Scientist: The target is a cupin type-2 domain-containing protein from a Bacillota bacterium.

Target sequence: MSVKHINEMKEVVYNSNGAQAVHKKSMIGPWNGWEDYVMRFFEIEPGGYTPKHQHPWPQYMFVMEGDGLIDWGEQEEKLQFGHSIVVPDNALHQIKNVGDRPLRFICVVPPRGDL

Starting nanobody, numbered sequentially along the chain: QVQLVETGGGLVQAGGSLRLSCAASGNIIKVGEMGWYRQAPGKQRELVAAILKYGSTNYADSVQGRFTISRDNAKNAVYLQMNSLTPEDTAVYFCNAFIRIYEGVYVVYEYWGQGTQVTVSS

Predicted complex (target, then binder):
Amino acid sequence: MSVKHINEMKEVVYNSNGAQAVHKKSMIGPWNGWEDYVMRFFEIEPGGYTPKHQHPWPQYMFVMEGDGLIDWGEQEEKLQFGHSIVVPDNALHQIKNVGDRPLRFICVVPPRGDL
Amino acid sequence: QVQLVETGGGLVQAGGSLRLSCAASGNIIKVGEMGWYRQAPGKQRELVAAILKYGSTNYADSVQGRFTISRDNAKNAVYLQMNSLTPEDTAVYFCNAFIRIYEGVYVVYEYWGQGTQVTVSS
């Protein structure tokens, strides 16, 4: 059992292959006892975005801070504090920060999805 | 086209060792989780070991302590060191990987190798 702050966790930064200014910290997963999932903390800087992509696992998200947009290809939805998002298997999606402050959210995937 | 190619299978005496290798090739953006599965005659394919992009590993109970999975991200390769082999380890071993490619958007697919036979004689 443990309590750890996100400042203690290893950061991965994505700035290529369709992503810009995306920061990820994988907080909880198999290495600390949650065998079937990985909980990740994401921070996207203003103007940043994830790739427009799809993958064969679901992801589950909760928006903690900021002003974002999820692009499903055919429609877009605004993201703000309190939104929960389910991305089904193979659903095309892109997360964009459209505000002037960091977009922060939690994202849960199976371990194979923590790329 | 993306391909996974296994090498290192063969015949070995009980108590011996083998090292399996698998490399991914093609127009690859990123290789995520890699792993080894096996299928013995008349049995379902089962996970042997998996390794995440950043190094975390998972092993089947039956191989824990005897097998070691590792990866080389620069070569897009995964390895399985198999020690203290027993006849129950006899199976076809398959390399598995989740690989991101670009097809107008970024897509992750699950890929499988053709398999390599491991036979452990008593």
């Amino acid at each position: 059992m443990s309590v750890k702050h996100i400042n203690e966790m290893k950061e991965v930064v994505y700035n290529s292959n369709g992503a810009q200014a995306v920061h990820k910290k994988s907080m909880i997963g198999p290495w600390n006892g949650w065998e079937d999932y990985v909980m990740r903390f994401f921070e996207i800087e203003p103007g940043g975005y994830t790739p427009k992509h799809q993958h064969p696992w679901p992801q589950y998200m909760f928006v903690m801070e900021g002003d974002g947009l999820i692009d499903w290809g055919e429609q877009e939805e605004k993201l703000q504090f309190g939104h929960s998002i389910v991305v089904p298997d193979n659903a095309l999606h892109q997360i964009k920060n459209v505000g002037d402050r960091p977009l922060r959210f939690i994202c849960v995937v199976p371990p194979r999805g923590d790329l | 086209q993306v391909q996974l190619v296994e090498t290192g299978g063969g015949l070995v005496q009980a108590g011996g060792s083998l090292r399996l290798s698998c490399a991914a090739s093609g127009n690859i953006i990123k290789v995520g989780e890699m792993g080894w599965y096996r299928q013995a005659p008349g049995k379902q394919r089962e996970l042997v070991a998996a390794i995440l992009k950043y190094g975390s590993t998972n092993y089947a109970d039956s191989v824990q302590g005897r097998f070691t999975i590792s990866r080389d991200n620069a070569k897009n390769a995964v390895y399985l060191q198999m020690n203290s082999l027993t006849p129950e380890d006899t199976a076809v071993y398959f390399c598995n990987a989740f690989i991101r490619i670009y097809e107008g958007v970024y897509v992750v697919y699950e890929y499988w190798g053709q398999g390599t036979q491991v036979t452990v004689s008593s």

Colleague: All structures and effects here come from computational prediction, and no binding has been measured.

Scientist: The binder's Tyr106, in CDR3, lies against the target's Asn17, Gly18, Pro51 and His53, and forms backbone hydrogen bonds with Lys52 and Gln54. Can Y106R be regarded as beneficial for engaging the target?

Colleague: No, it is predicted to be highly detrimental. The mutant cannot be placed reliably on the target. A flexible, charged arginine is probably a poor replacement for a flat ring that bridges two target loops.

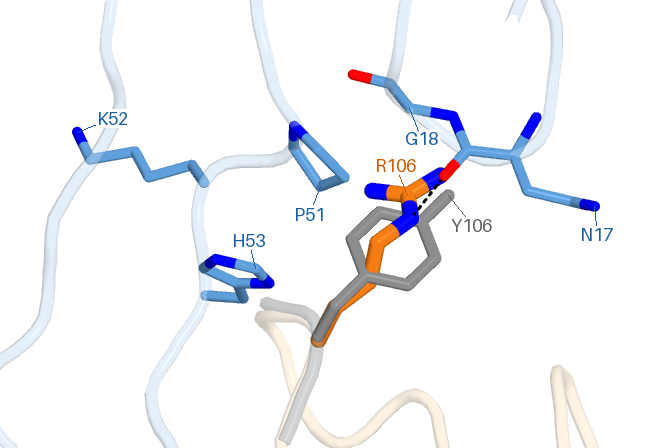
Y106R near the target's Asn17, Gly18, Pro51, Lys52 and His53, with the old side chain gray, the new one orange and target residues blue. Here and below, any dashes link polar atoms that lie close in one sampled model; only those that persist from model to model count as bonds in the text.

Scientist: Also in CDR3, Val108 pairs its backbone with the target's Gln54 and nestles against His55, Pro56 and Trp57. Does V108L strengthen the binder's hold?

Colleague: No, predicted binding gets much weaker, and the docking becomes uncertain. Leucine is still hydrophobic, but its extra length may not fit where the two backbones run so close.

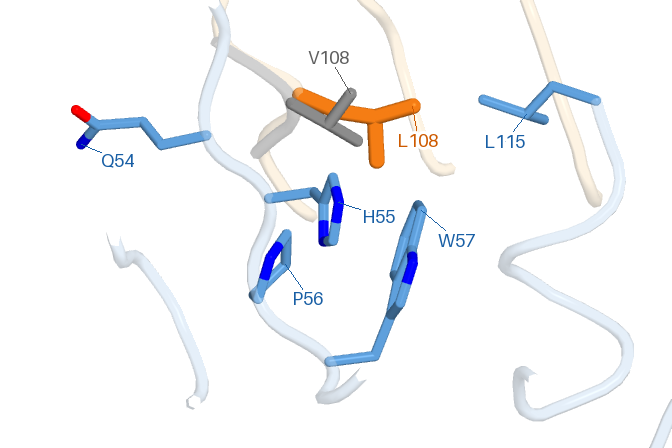
V108L with the target's Gln54, His55, Pro56 and Trp57.

Scientist: Lys30, in CDR1, only grazes the target's Tyr14 and Leu115. Tell me whether K30W leaves binding better or worse than the incumbent's.

Colleague: Worse, according to the prediction. No dependable binding arrangement emerges, so the cause is unclear, though the large indole may crowd this edge of the interface.

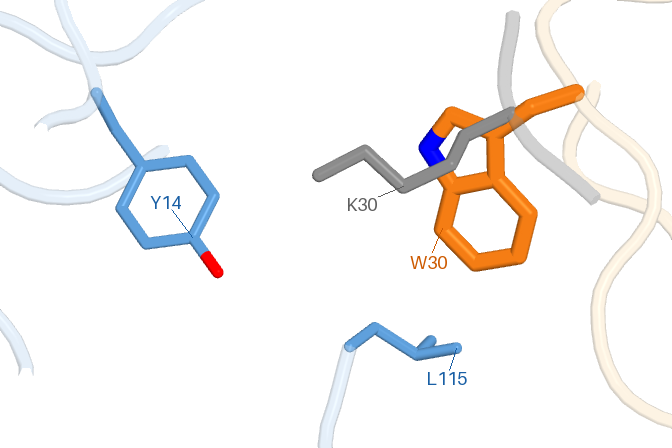
K30W with the target's Tyr14 and Leu115.

Scientist: Back to the binder's Val108, which sits against the target's His55, Pro56 and Trp57. Does V108E make it bind better?

Colleague: No, it is expected to bind worse, and its position on the target is in doubt. Tucking a carboxylate against proline and tryptophan would likely cost it water without supplying a charged partner.

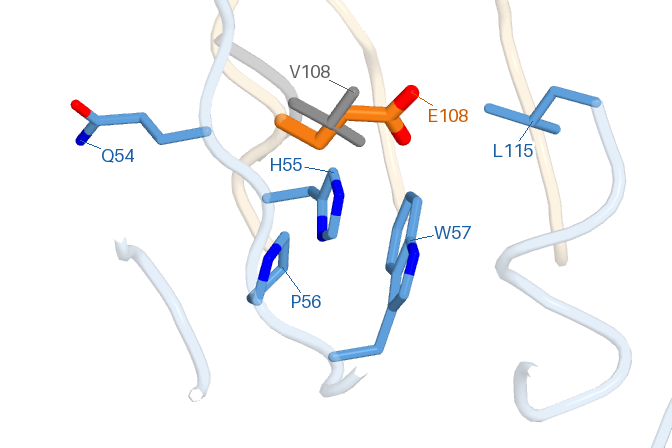
V108E with the target's Gln54, His55, Pro56 and Trp57.

Scientist: Leu52, in CDR2, rests on the target's Pro111. Can L52N be considered beneficial?

Colleague: No, the prediction is strongly detrimental, with no trustworthy placement of the binder. A short polar amide probably cannot replace leucine's hydrocarbon against the proline ring.

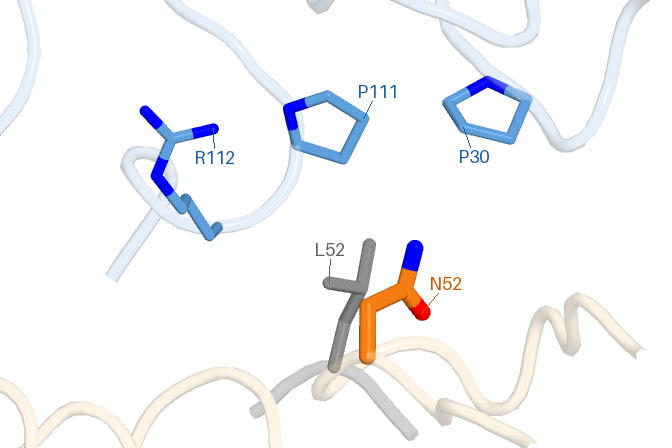
L52N with the target's Pro30, Pro111 and Arg112.

Scientist: Does L52G, which removes the binder side chain touching the target's Pro111, strengthen the hold?

Colleague: No, modelled binding gets far weaker, and again the complex is poorly defined. Glycine leaves nothing to cover the proline and may also loosen CDR2.

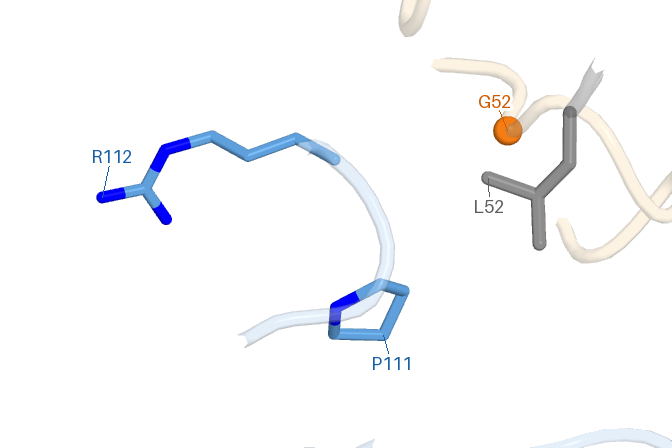
L52G with the target's Pro111 and Arg112.

Scientist: Ser56, also in CDR2, brushes the target's Trp31. Does S56G leave binding better or worse than the incumbent's?

Colleague: Neither; predicted binding looks about equal. Glycine makes no consistent contact with the target, suggesting that the serine's light touch contributes little. The starting design remains the incumbent.

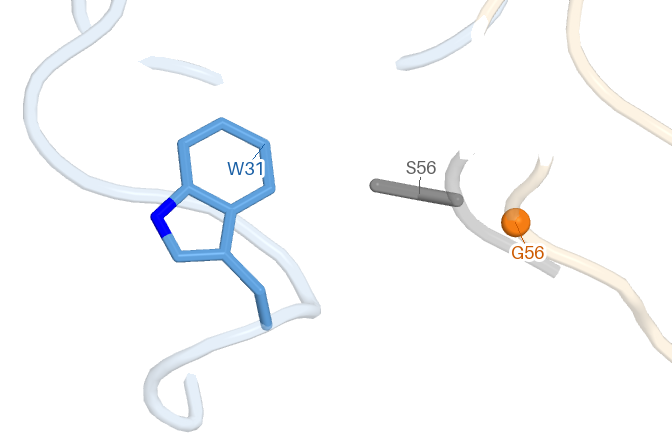
S56G with the target's Trp31.

Scientist: What about L52R, again at the binder's leucine on the target's Pro111? Does it bind better?

Colleague: Yes, predicted binding goes up, and this mutant becomes the incumbent. Arg52 keeps the Pro111 contact, and the binder's Tyr54 now meets the target's Asp114. Arginine's long aliphatic stem plausibly covers the proline as leucine does, while its charged tip can stay near water.

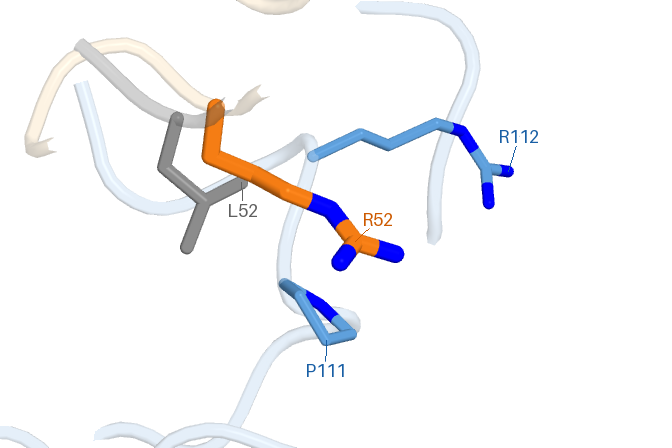
L52R with the target's Pro111 and Arg112.

Scientist: With the binder's Arg52 now lying on the target's Pro111, can R52Y be regarded as beneficial?

Colleague: No, it is computed to be detrimental, so arginine stays. Tyrosine touches both Pro111 and Arg112 of the target, so the contacts alone don't explain the loss. A rigid ring may adapt less well than a flexible chain.

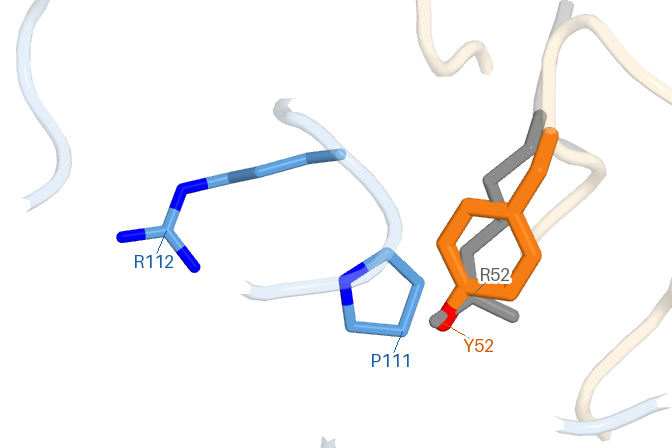
R52Y with the target's Pro111 and Arg112.

Scientist: Phe98, in CDR3, sits against the target's Pro56 and Arg112. Does F98W strengthen the binder's grip?

Colleague: No, predicted binding is much weaker, and the mutant has no reliable docking position. Phenylalanine joins two separate stretches of the target, and the space between them may be too tight for an indole.

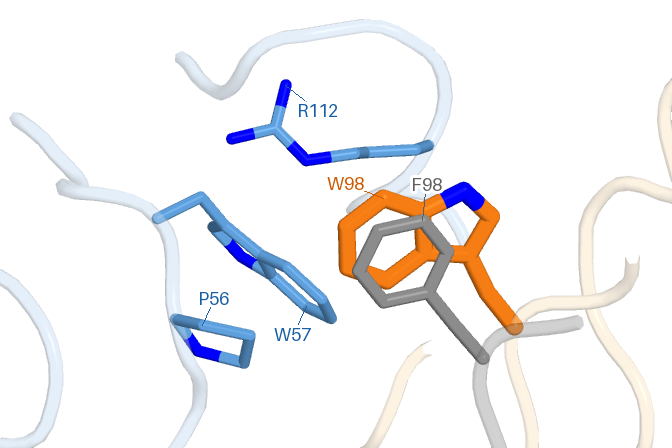
F98W with the target's Pro56, Trp57 and Arg112.

Scientist: Arg100, in CDR3, hydrogen-bonds to the target's His53. Tell me whether R100E comes out better or worse than the incumbent.

Colleague: Better, as modelled, and the substitution is carried forward with Arg52. Glu100 loses the hydrogen bond and only skims that histidine, while the binder's Lys53 gains a contact with the target's Leu115. The bond seems dispensable. Reversing the charge may help the loops settle, but the contacts give no clear explanation.

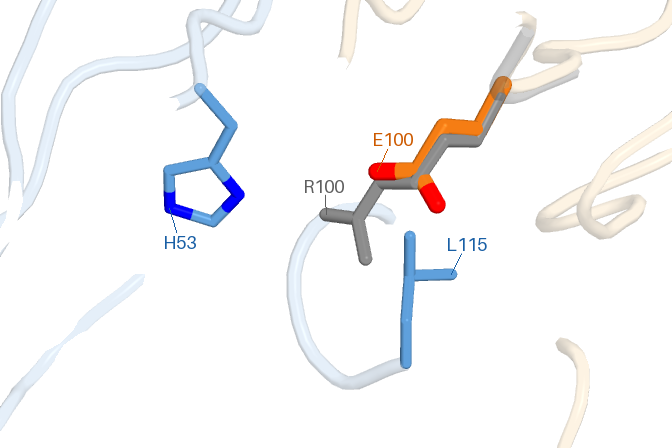
R100E with the target's His53 and Leu115.

Scientist: In this new incumbent, Arg52 still contacts the target's Pro111. Does R52N improve binding?

Colleague: No, it is predicted to bind far worse. Asn52 has no lasting contact with the target. As with the earlier asparagine and glycine, the position seems to need more reach and nonpolar surface.

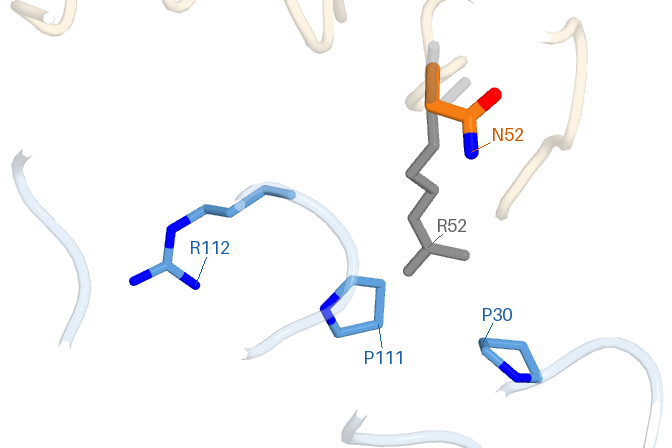
R52N with the target's Pro30, Pro111 and Arg112.

Scientist: The binder's Val108 still pairs with the target's Gln54 and touches His55, Pro56 and Trp57. Can V108I be counted as beneficial?

Colleague: No, it is detrimental in the prediction. Isoleucine keeps all those contacts, and the binder's Phe98 picks up the target's Trp57, but the binder's Lys53 loses the target's Leu115. Even one extra carbon may shift how the nanobody sits, which fits the setbacks with the longer leucine and glutamate.

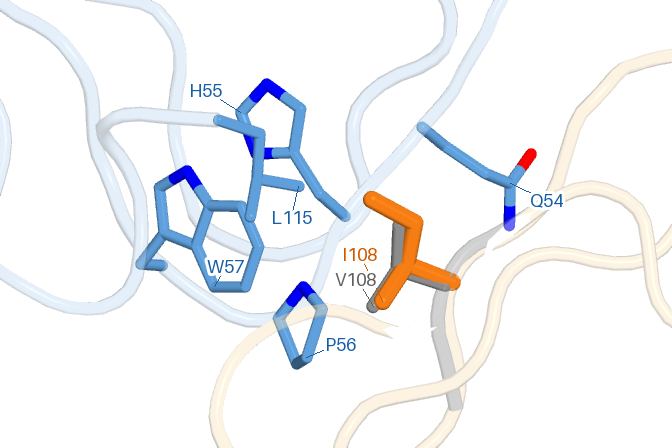
V108I with the target's Gln54, His55, Pro56, Trp57 and Leu115.

Scientist: Tyr54, in CDR2, leans on the target's Asp114. Does Y54P strengthen the hold?

Colleague: No, computed binding gets weaker. The proline makes no stable target contact, and the binder's Lys53 comes away from the target's Leu115. New hydrogen bonds to the target's backbone appear, from the binder's Lys30 to Leu115 and from its Arg52 to Pro111 and Asp114. They apparently cannot offset losing the aromatic ring and constraining the loop.

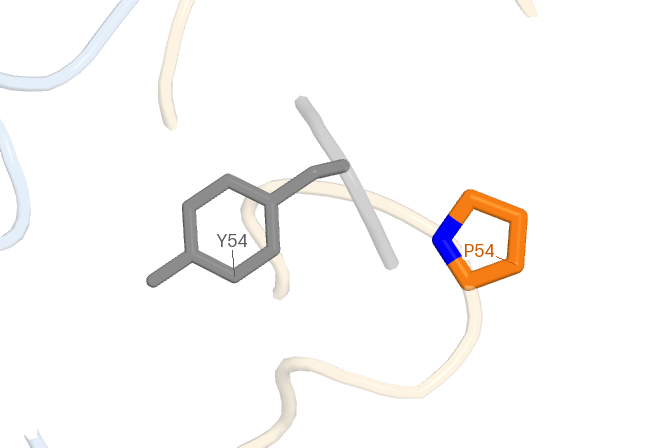
Y54P, with the old binder laid onto the new pose and no target residue close enough to be drawn.

Scientist: In the incumbent, the binder's Lys30 now rests against the target's Leu115. Does K30I leave binding better or worse?

Colleague: Better, by prediction, so Ile30 joins Arg52 and Glu100 in the incumbent. It makes only slight contact with Leu115, so tighter packing doesn't explain the gain. A compact, uncharged side chain may suit this edge, or the shape of CDR1, better than lysine or the bulky tryptophan.

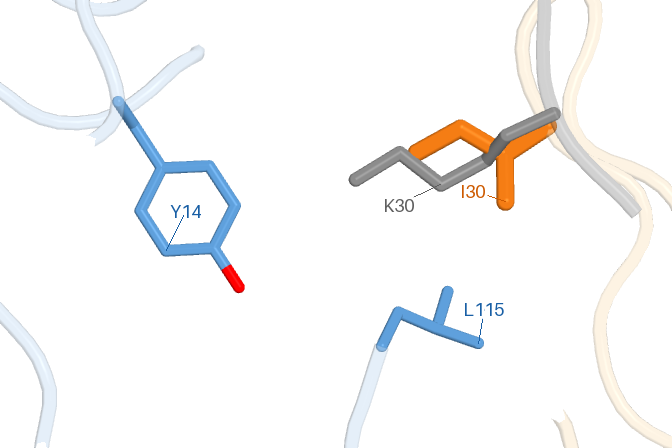
K30I with the target's Tyr14 and Leu115.

Scientist: Next door in CDR1, Val31 has no persistent contact with the target. Does V31I make the binder bind better?

Colleague: No, predicted binding stays about the same. Isoleucine doesn't engage the target either, so the added carbon probably has little to act on. The incumbent keeps its valine.

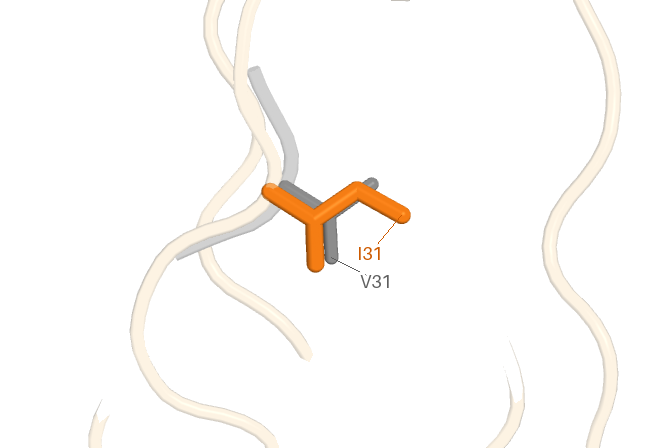
V31I, with no target residue close enough to be drawn.

Scientist: Which design is best overall?

Colleague: The one carrying L52R, R100E and K30I. It is predicted to bind far better than the starting nanobody, with a confidently modelled interface.

Final sequence: QVQLVETGGGLVQAGGSLRLSCAASGNIIIVGEMGWYRQAPGKQRELVAAIRKYGSTNYADSVQGRFTISRDNAKNAVYLQMNSLTPEDTAVYFCNAFIEIYEGVYVVYEYWGQGTQVTVSS

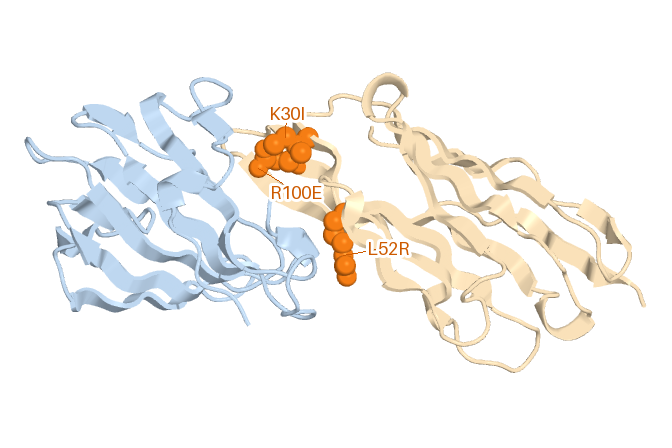
The whole final complex, with the target pale blue, the binder pale orange and the side chains that differ from the start as orange spheres.

Scientist: So what does this target want from a binder?

Colleague: The predictions favor a CDR3 that runs along the target's Lys52 to Trp57 loop, anchored by backbone hydrogen bonds from binder positions 106 and 108. They favor tyrosine at 106, reaching across to the target's Asn17 and Gly18, a small valine at 108 against Pro56 and Trp57, and phenylalanine at 98 between Pro56 and Arg112. The binder's Ile29, Glu33, Val105 and Val107 also make contact, but their alternatives are untested.

On the CDR2 side, the models prefer a long, flexible side chain with a hydrocarbon stem at binder position 52, over the target's Pro111, with arginine the best tried. The binder's Lys53 and Tyr54 cover the target's C-terminal end. At the margins, isoleucine is favored at binder position 30 and glutamate at 100, while the modest changes at 31 and 56 make little difference.

The predictions argue against extra bulk at binder positions 98 and 108, tryptophan at 30, arginine at 106, proline at 54, and glycine, asparagine or tyrosine at 52. Here, added contacts or hydrogen bonds alone are no guarantee of better predicted binding.